The starting design is a nanobody (VHH) of 116 residues, modelled against an inhibitor I9 domain-containing protein from Wallemia mellicola. All structures and binding effects described here are inferred by computation, and none has been observed in an experiment.

Target sequence, possibly one domain of the full protein: MNAEQHERYIVVFKDSASDAEIKNYAQEVESGGGKIVHHYNPDGIMKSFAGHIPQNVYTSLSAQSGQSPIDFIEKDKEMKIQ

Starting nanobody sequence: QVQLQESGGGLVQAGGSLRLSCVASGRSSYVLLMVWFRQAPGKERKFVAAIILRRTKYAESVKGRFTISRDNAKNTVHLQMNSLKPEDTAVYYCHSEDLFIGEDYWGKGTQVTVSS

This is the structural model for those sequences.
Amino acid sequence: MNAEQHERYIVVFKDSASDAEIKNYAQEVESGGGKIVHHYNPDGIMKSFAGHIPQNVYTSLSAQSGQSPIDFIEKDKEMKIQ
Amino acid sequence: QVQLQESGGGLVQAGGSLRLSCVASGRSSYVLLMVWFRQAPGKERKFVAAIILRRTKYAESVKGRFTISRDNAKNTVHLQMNSLKPEDTAVYYCHSEDLFIGEDYWGKGTQVTVSS
């Protein structure tokens, strides 16, 4: 399956997350067959990345979020222009 | 291909309030990160507040006075500005970035003037 065929997600990190931790999670996504599209942290405002995340990786990350530097994970397609 | 339109600026006395709005329109429904910046004459553009999904952030200078919120049904982001000070005088810009195509969008800005 092409990495870009997986669902699109935004992963937002707690303010306490280090750059190294964020990179490790991005690597986990890619190792699982996903693709990181963009890292967001303009001027330190919002630590996050966007990517195509395979279902099994999403499940693993979601199970961790309360015990990890991840604040939350949200599916991108939930927004609609009216 | 998102278009951003700010409104709600104006002249207000110190201690007053204004509510800015930024309406997103266009083909993309992926306005994920919304940021307010402001720029005083002759100064660099500075961060004010940001919202992504359930998470908000504020510049220290506005914390406790400004509140950013999103109305997803109307694709609108608001900045409620209370206890305004003369130093809040600036053009306020709405900014967004589509994370998946890497394109950023800017509104034309709305003037806020706080008189002493």

Residues are numbered sequentially along each chain, without an antibody numbering scheme. The nanobody lies across the target's strands and neighbouring loops. In CDR3, binder Leu99 rests on target Ile10, Tyr40 and Ala50, Phe100 spreads from target Arg8 to Asp76, and Glu97 hydrogen-bonds to target His38. In CDR2, binder Ile52 meets target Met46, Leu53 meets target Phe72 and Glu74, and Arg55 and Lys57 form salt bridges with target Asp71 and Asp15, respectively. CDR1 touches target Ile10, Tyr40, Asp76 and Lys77.

Each design is compared with the parent sequence, meaning the best one so far. Mutations always refer to the binder.

Q: What does p.Leu33Asn do in CDR1?

A: The design comes out level in the prediction, and the parent sequence stays. Binder Leu33 lies against target Tyr40, whereas the polar asparagine finds no lasting partner. Binder Leu53 meanwhile picks up target Ile10, so the lost contact may be minor or offset elsewhere.

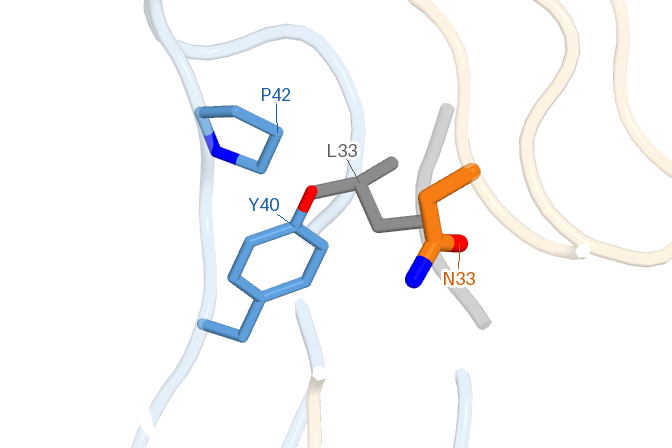
Position 33 with p.Leu33Asn near target Tyr40 and Pro42, showing the old side chain in gray, the new one in orange and target residues in blue. Each close-up shows one of several predicted models, with close polar atoms joined by dashes; the text counts only contacts that most of the models share.

Q: What if p.Leu33Asn is combined with p.Leu99Phe in CDR3?

A: By the model, binding is about as likely as before, so neither is kept. Binder Asn33 again leaves target Tyr40. Phe99 retains leucine's contacts with target Ile10 and Tyr40 but exchanges Ala50 for Met46. This greasy patch seems to accommodate a ring without clearly rewarding it.

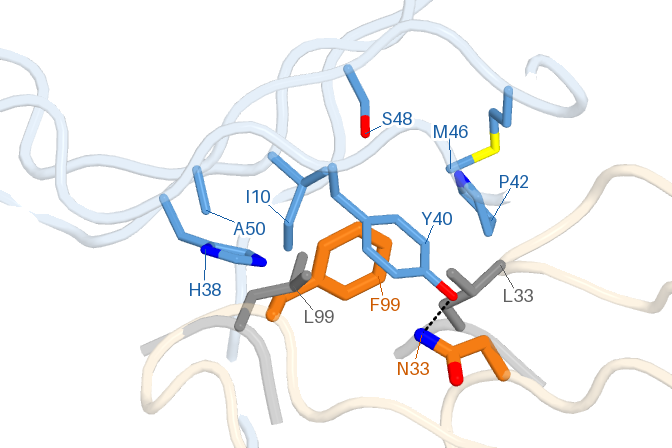
The p.Leu99Phe and p.Leu33Asn sites with target Ile10, Tyr40, Met46 and Ala50.

Q: How does p.Asp98Ile fare in CDR3?

A: The prediction is essentially unchanged, and the mutation is set aside. Binder Asp98 only grazes target Arg8, and isoleucine makes no persistent contact. A hydrophobic side chain probably offers little where it has no surface to cover.

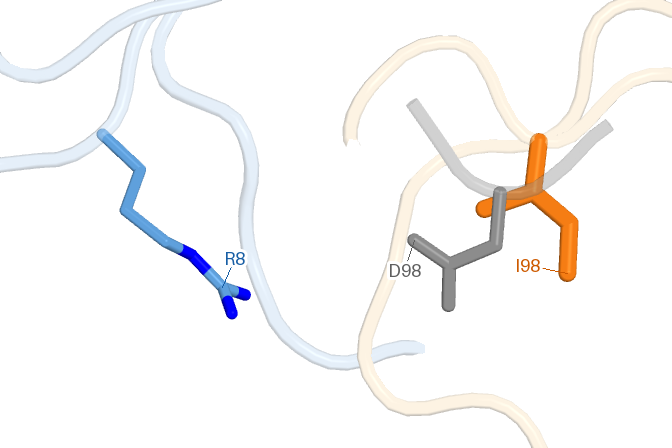
The p.Asp98Ile site beside target Arg8.

Q: What comes of p.Arg27Lys in CDR1 with p.Leu99Phe and p.Phe100Leu in CDR3?

A: This design ties with the parent sequence in the prediction and is not retained. Binder position 27 loses a marginal contact with target Ile81. Phe99 keeps leucine's partners and adds target His38, while Leu100 holds only target Arg8, giving up Val37, Ala50, Gly51 and Asp76. Binder His95 gains a hydrogen bond to target Tyr40, so gains and losses may cancel.

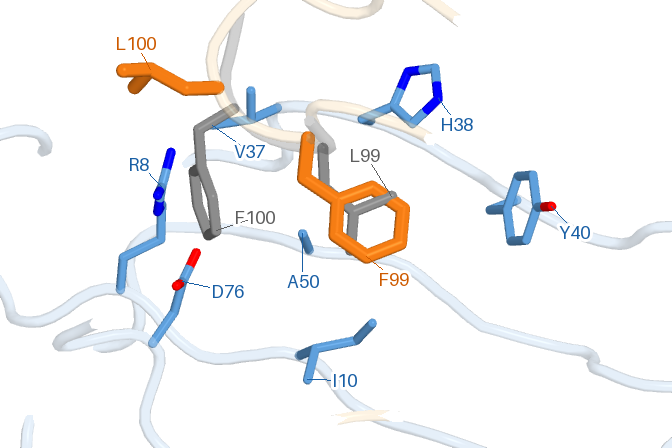
The p.Leu99Phe and p.Phe100Leu sites with target Arg8, Ile10, His38, Tyr40 and Ala50.

Q: What about p.Val31Thr in CDR1 with p.Phe100Glu?

A: The model finds binding neither more nor less likely, and the parent sequence stands. The pose shifts, and binder Thr31 touches target Ile10 and hydrogen-bonds to Asp76, where valine had no regular partner. Glu100 trades the ring's broad contact for a salt bridge with target Arg8, and Leu99 loses target Ile10. The new polar interactions may compensate for the lost packing.

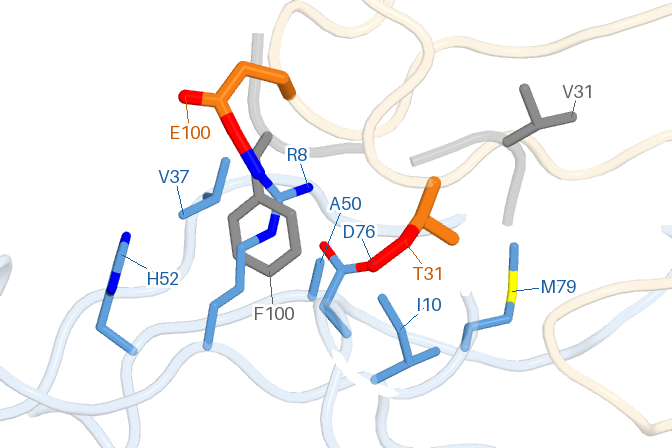
The p.Phe100Glu and p.Val31Thr sites with target Arg8, Ile10, Ala50 and Asp76.

Q: Do p.Thr56Ile in CDR2 and p.Asp98His change the picture?

A: The design draws even in the prediction, and both are dropped. Binder position 56 stays clear of the target with either side chain, and His98 lacks aspartate's faint contact with target Arg8. Neither position appears to carry the interface.

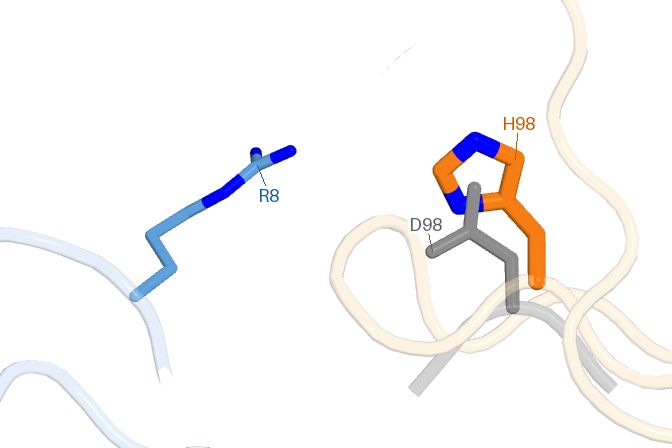
The p.Asp98His site beside target Arg8.

Q: What happens with p.Asp98Asn and p.Ile101Thr, both in CDR3?

A: The design comes out ahead in the prediction and becomes the parent sequence. One mutation removes a negative charge that only brushed target Arg8, and the other makes a non-contacting residue more polar. Neither new side chain engages the target consistently, although binder Tyr30 gains target Glu78. The contacts do not explain the gain, and neither mutation can be credited alone.

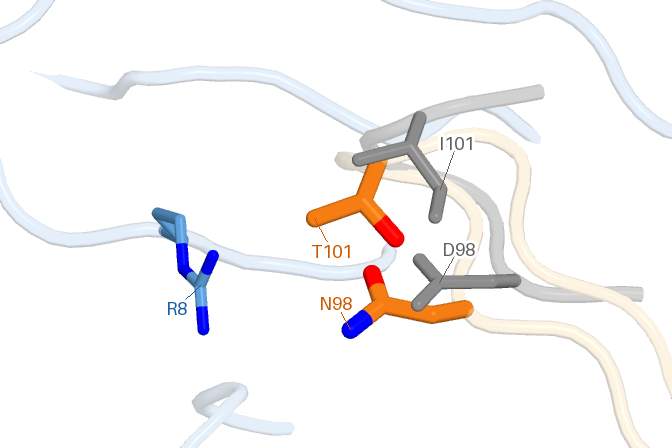
The p.Asp98Asn and p.Ile101Thr sites with target Arg8.

Q: How does p.Leu33Val fare alongside p.Ile52Leu and p.Arg55Lys in CDR2?

A: Binding is more likely, by the model, and all three are carried forward. The pose shifts, with binder Val33 still against target Tyr40. In the parent sequence as now modelled, Ile52 touches target Met46, Phe72 and Glu74, whereas Leu52 settles on Val12 and Met46.

Binder Arg55 had been lying by target Phe72 and pairing with Glu74. Lys55 instead runs along target Val12, Met46 and Phe72, hydrogen-bonds to the Phe13 backbone and forms salt bridges with Asp15 and Asp71. A greasy stem with a positive tip suits such a site, though this design cannot separate the mutations' contributions.

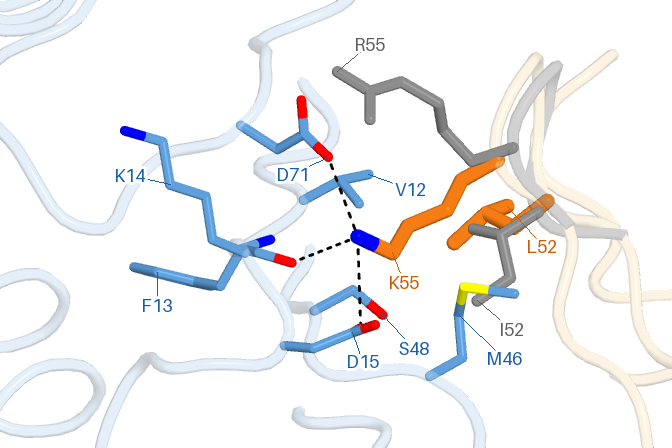
The p.Arg55Lys and p.Ile52Leu sites with target Val12, Phe13, Asp15, Met46 and Asp71, with the old binder overlaid on the new pose.

Q: What is the effect of p.Leu99Met?

A: It puts the design ahead in the prediction and joins the parent sequence. Binder Leu99 touches target Ile10 and Tyr40 in this pose, and methionine keeps both while reaching Phe49 and Ala50. Its longer, flexible, unbranched chain probably follows the strand surface more closely.

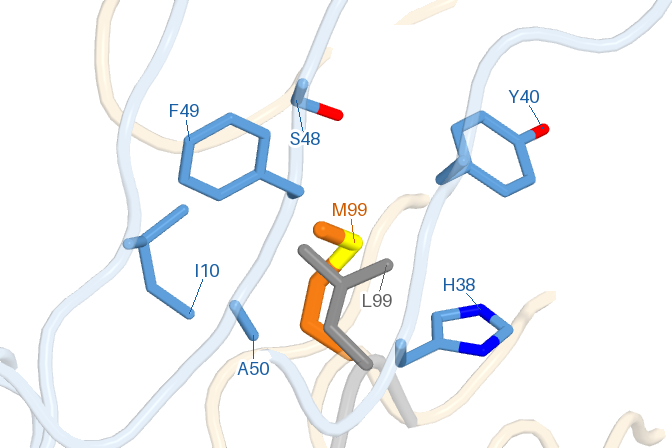
The p.Leu99Met site with target Ile10, Tyr40, Phe49 and Ala50.

Q: And p.Met99Val at the same position?

A: The design is less likely to bind, by the model, so methionine stays. Binder Val99 keeps target Ile10 and Tyr40 but falls short of Phe49 and Ala50, suggesting that reach matters as well as hydrophobicity. CDR1 also loses hydrogen bonds to target Arg8 and Asp76.

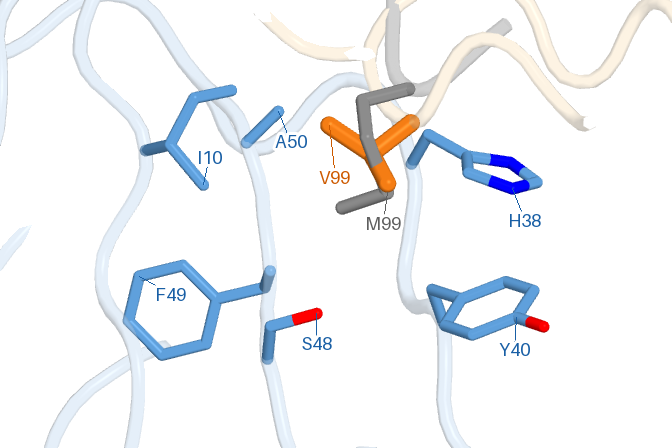
The p.Met99Val site with target Ile10, Tyr40, Phe49 and Ala50.

Q: What follows from p.Leu53Ala in CDR2 with p.Glu97Asp in CDR3?

A: The pair comes out behind in the prediction and is discarded. Binder Ala53 still meets target Phe72 and Glu74 but loses Ile10. Asp97 remains against target Tyr40 without glutamate's hydrogen bond to His38. Both side chains are shorter, and either loss could account for the result.

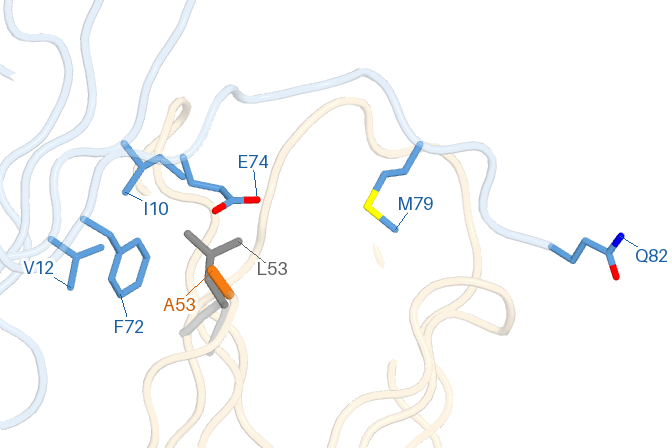
The p.Leu53Ala site with target Ile10, Phe72 and Glu74.

Q: What does p.Leu52Ser do?

A: Binding becomes far less likely, by the model, and leucine is retained. Binder Leu52 covers target Val12 and Met46, while the small, polar serine only skims Met46. The pose shifts, and CDR1 loses its hydrogen bonds to target Arg8 and Asp76. This lone mutation suggests that hydrophobic bulk at 52 helps seat the whole binder.

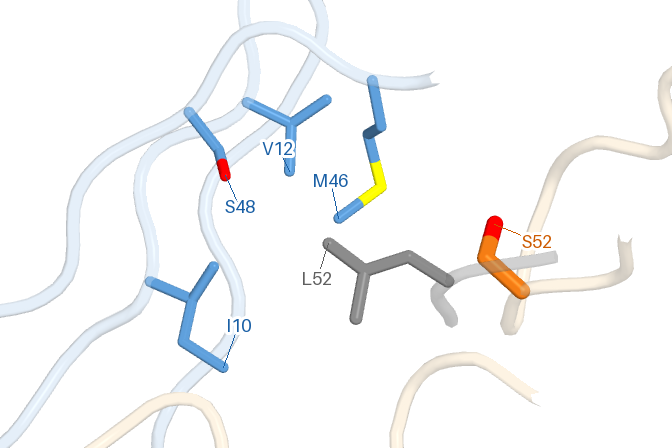
The p.Leu52Ser site with target Ile10, Val12 and Met46.

Q: How does p.Lys55Arg compare?

A: It falls behind the parent sequence in the prediction, so lysine remains. Binder Arg55 preserves the packing with target Val12, Met46 and Phe72 and the salt bridges to Asp15 and Asp71, but lacks the hydrogen bond to the Phe13 backbone. Binder Lys57 also lies less closely against target Asp15. Since the charge is the same, lysine's compact tip probably fits better than arginine's broad one.

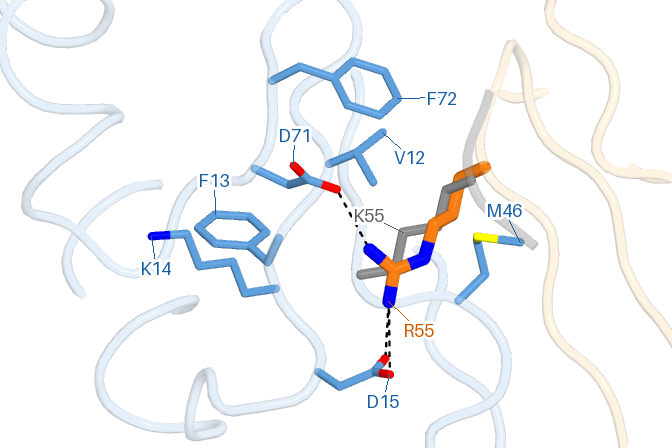
The p.Lys55Arg site with target Val12, Phe13, Asp15, Met46, Asp71 and Phe72.

Q: What results from p.Val31Thr with p.Leu32Asn, both in CDR1?

A: The model rates this design more likely to bind, and it becomes the parent sequence. Binder Thr31 keeps valine's contact with target Ile10, though the backbone hydrogen bond to Asp76 disappears. Position 32 has no regular partner before or after. Binder Tyr30 leaves target Arg8 and hydrogen-bonds to the Lys75 backbone, Met99 adds target Ser48, and Phe100 adds target Tyr9. The benefit may come from the loops settling differently, and it cannot be assigned to either mutation.

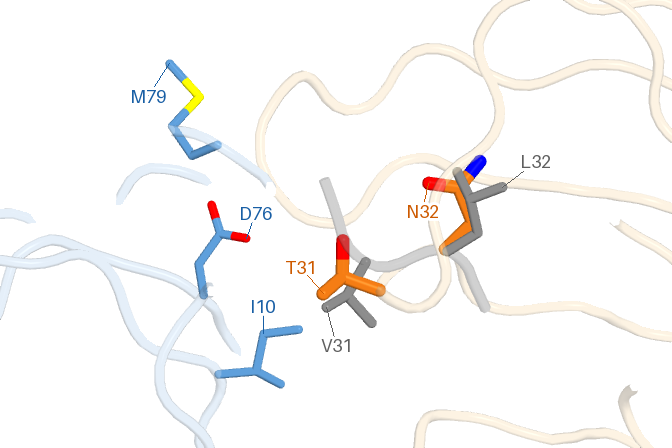
The p.Val31Thr and p.Leu32Asn sites with target Ile10, Asp76 and Met79.

Q: What about p.Leu52Asn with p.Arg54Val in CDR2?

A: The design lands far behind in the prediction and is not kept. In the parent sequence, binder Leu52 sits on target Ile10 and Met46, and Arg54 lies against target Phe72 while pairing with Glu74. The mutant cannot be placed reliably, so its contacts are unknown. Losing the hydrophobic side chain, the salt bridge or both could be responsible.

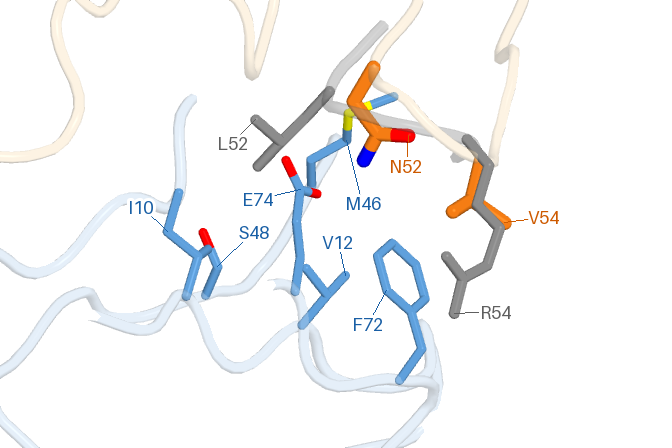
The p.Leu52Asn and p.Arg54Val sites with target Ile10, Met46, Phe72 and Glu74.

Q: How do p.Ile51Arg and p.Leu52Gly fare together in CDR2?

A: They make binding much less likely, by the model, and the parent sequence stays. Binder Arg51 lacks even isoleucine's light contact with target Met46. Gly52, with no side chain, loses target Ile10 and hardly reaches Met46, while Lys55 slips off target Val12. This agrees with the serine result at 52, although Arg51 may add to the cost.

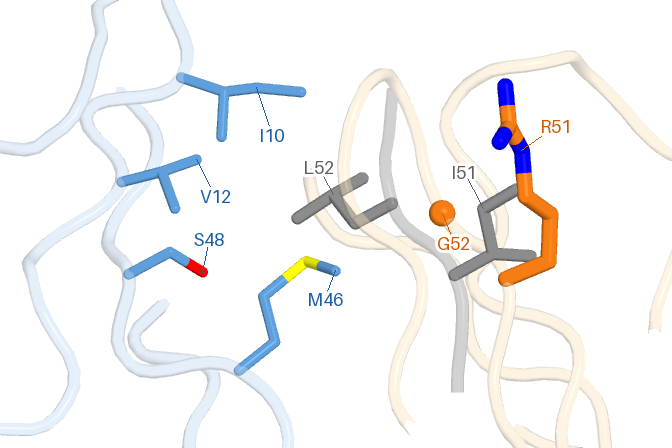
The p.Leu52Gly and p.Ile51Arg sites with target Ile10, Val12 and Met46.

Q: What happens with p.Leu52Ile and p.Lys57Ser in CDR2?

A: This design comes out far behind in the prediction, and neither mutation is adopted. Binder Ile52 keeps leucine's contacts with target Ile10 and Met46. Ser57 hydrogen-bonds to the target Ile45 backbone but gives up lysine's salt bridge to Asp15 and its bond to the Gly44 backbone. Binder Lys55 also loses its bond to target Phe13. A disrupted lysine network is a plausible cause, but isoleucine's different branching may contribute.

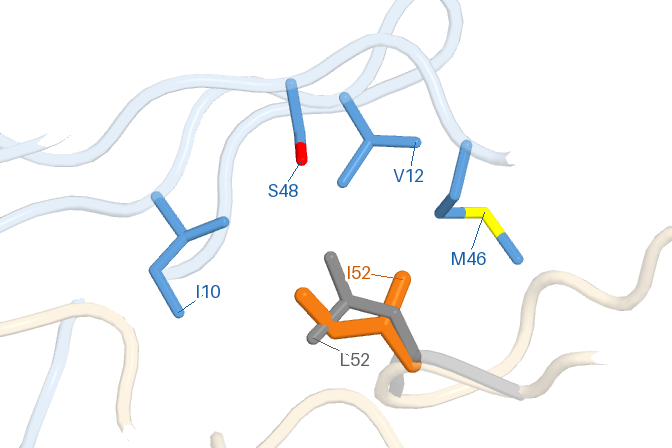
The p.Leu52Ile site with target Ile10, Val12 and Met46.

Q: What does p.Met99Leu do in this background?

A: By the model, the design is less likely to bind, so methionine is kept. Binder Leu99 touches target Ile10 and Tyr40 but misses Ser48, Phe49 and Ala50. In CDR2, Leu52 loses target Ile10 and Lys55 loses its bond to the target Phe13 backbone. As with valine, a shorter, branched side chain seems to cover this surface less well.

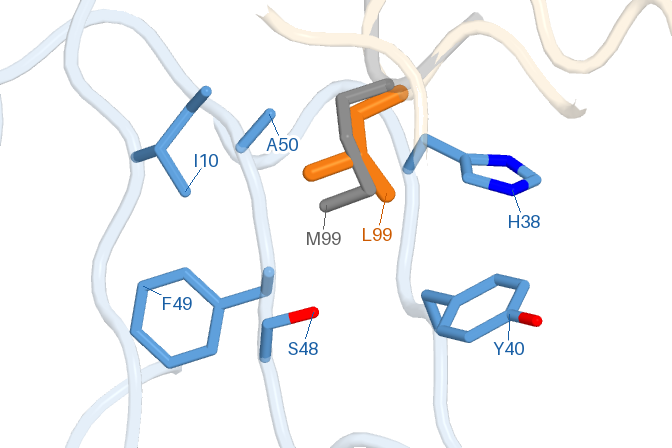
The p.Met99Leu site with target Ile10, Tyr40, Ser48, Phe49 and Ala50.

Q: What comes of p.Ile51Lys, p.Leu53Val and p.Glu97Lys together?

A: The prediction puts the design far behind, and all three are dropped. The pose shifts, and binder Lys51 loses isoleucine's slight contact with target Met46. Val53 gives up leucine's packing with target Ile10, Phe72 and Glu74, instead touching Lys77 and bonding to Glu74 through its own backbone. Lys97 reverses a charge and stays by target Tyr40 without the hydrogen bond to His38. The losses at 53 and 97 echo the earlier pair, but no single cause is isolated.

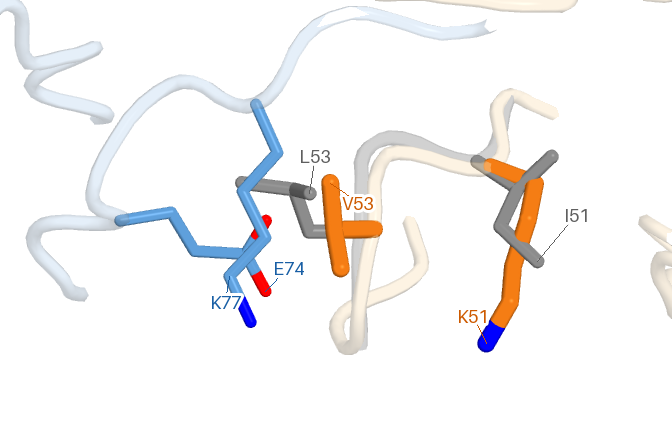
The p.Leu53Val and p.Ile51Lys sites with target Glu74 and Lys77, with the old binder overlaid on the new pose.

Q: Which design is best overall?

A: It is the one carrying p.Val31Thr, p.Leu32Asn, p.Leu33Val, p.Ile52Leu, p.Arg55Lys, p.Asp98Asn, p.Leu99Met and p.Ile101Thr. It comes out far ahead of the starting design in the prediction, and its interface is modelled with confidence.

Final nanobody sequence: QVQLQESGGGLVQAGGSLRLSCVASGRSSYTNVMVWFRQAPGKERKFVAAILLRKTKYAESVKGRFTISRDNAKNTVHLQMNSLKPEDTAVYYCHSENMFTGEDYWGKGTQVTVSS

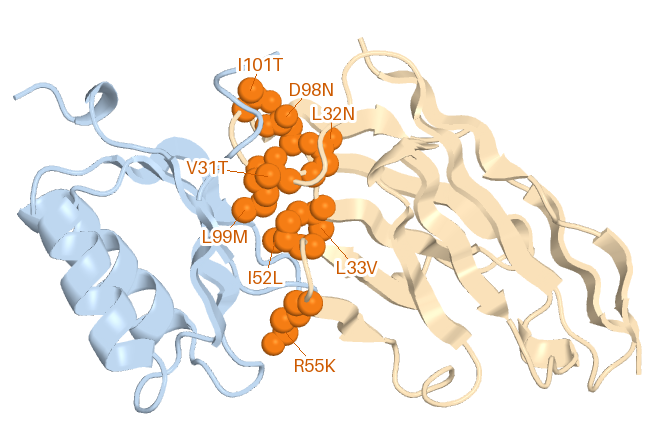
The whole final complex, with the target in pale blue, the binder in pale orange and side chains that differ from the start as orange spheres.

Q: What does this target want from a binder?

A: The predictions favor hydrophobic cover for its strand surface, bordered by well-placed charges. The clearest preferences are leucine over serine at binder 52, against target Ile10 and Met46; methionine over leucine or valine at 99, spanning target Ile10, Tyr40 and Ser48 to Ala50; and lysine over arginine at 55, reaching target Asp15, Asp71 and the Phe13 backbone.

Combined mutations give less direct support for keeping binder Leu53 on target Ile10 and Phe72, Arg54 by target Glu74, Lys57 by target Asp15, and Glu97 by target His38. Binder positions 33 and 100 touch the target but tolerated substitution in earlier designs. The favored sequence also has polar residues at 31, 32, 98 and 101, whose individual roles remain unresolved.

The predictions argue against small or polar residues at 52, shorter branched ones at 99, and changes that pull the CDR2 lysines away from the target's aspartates and backbone.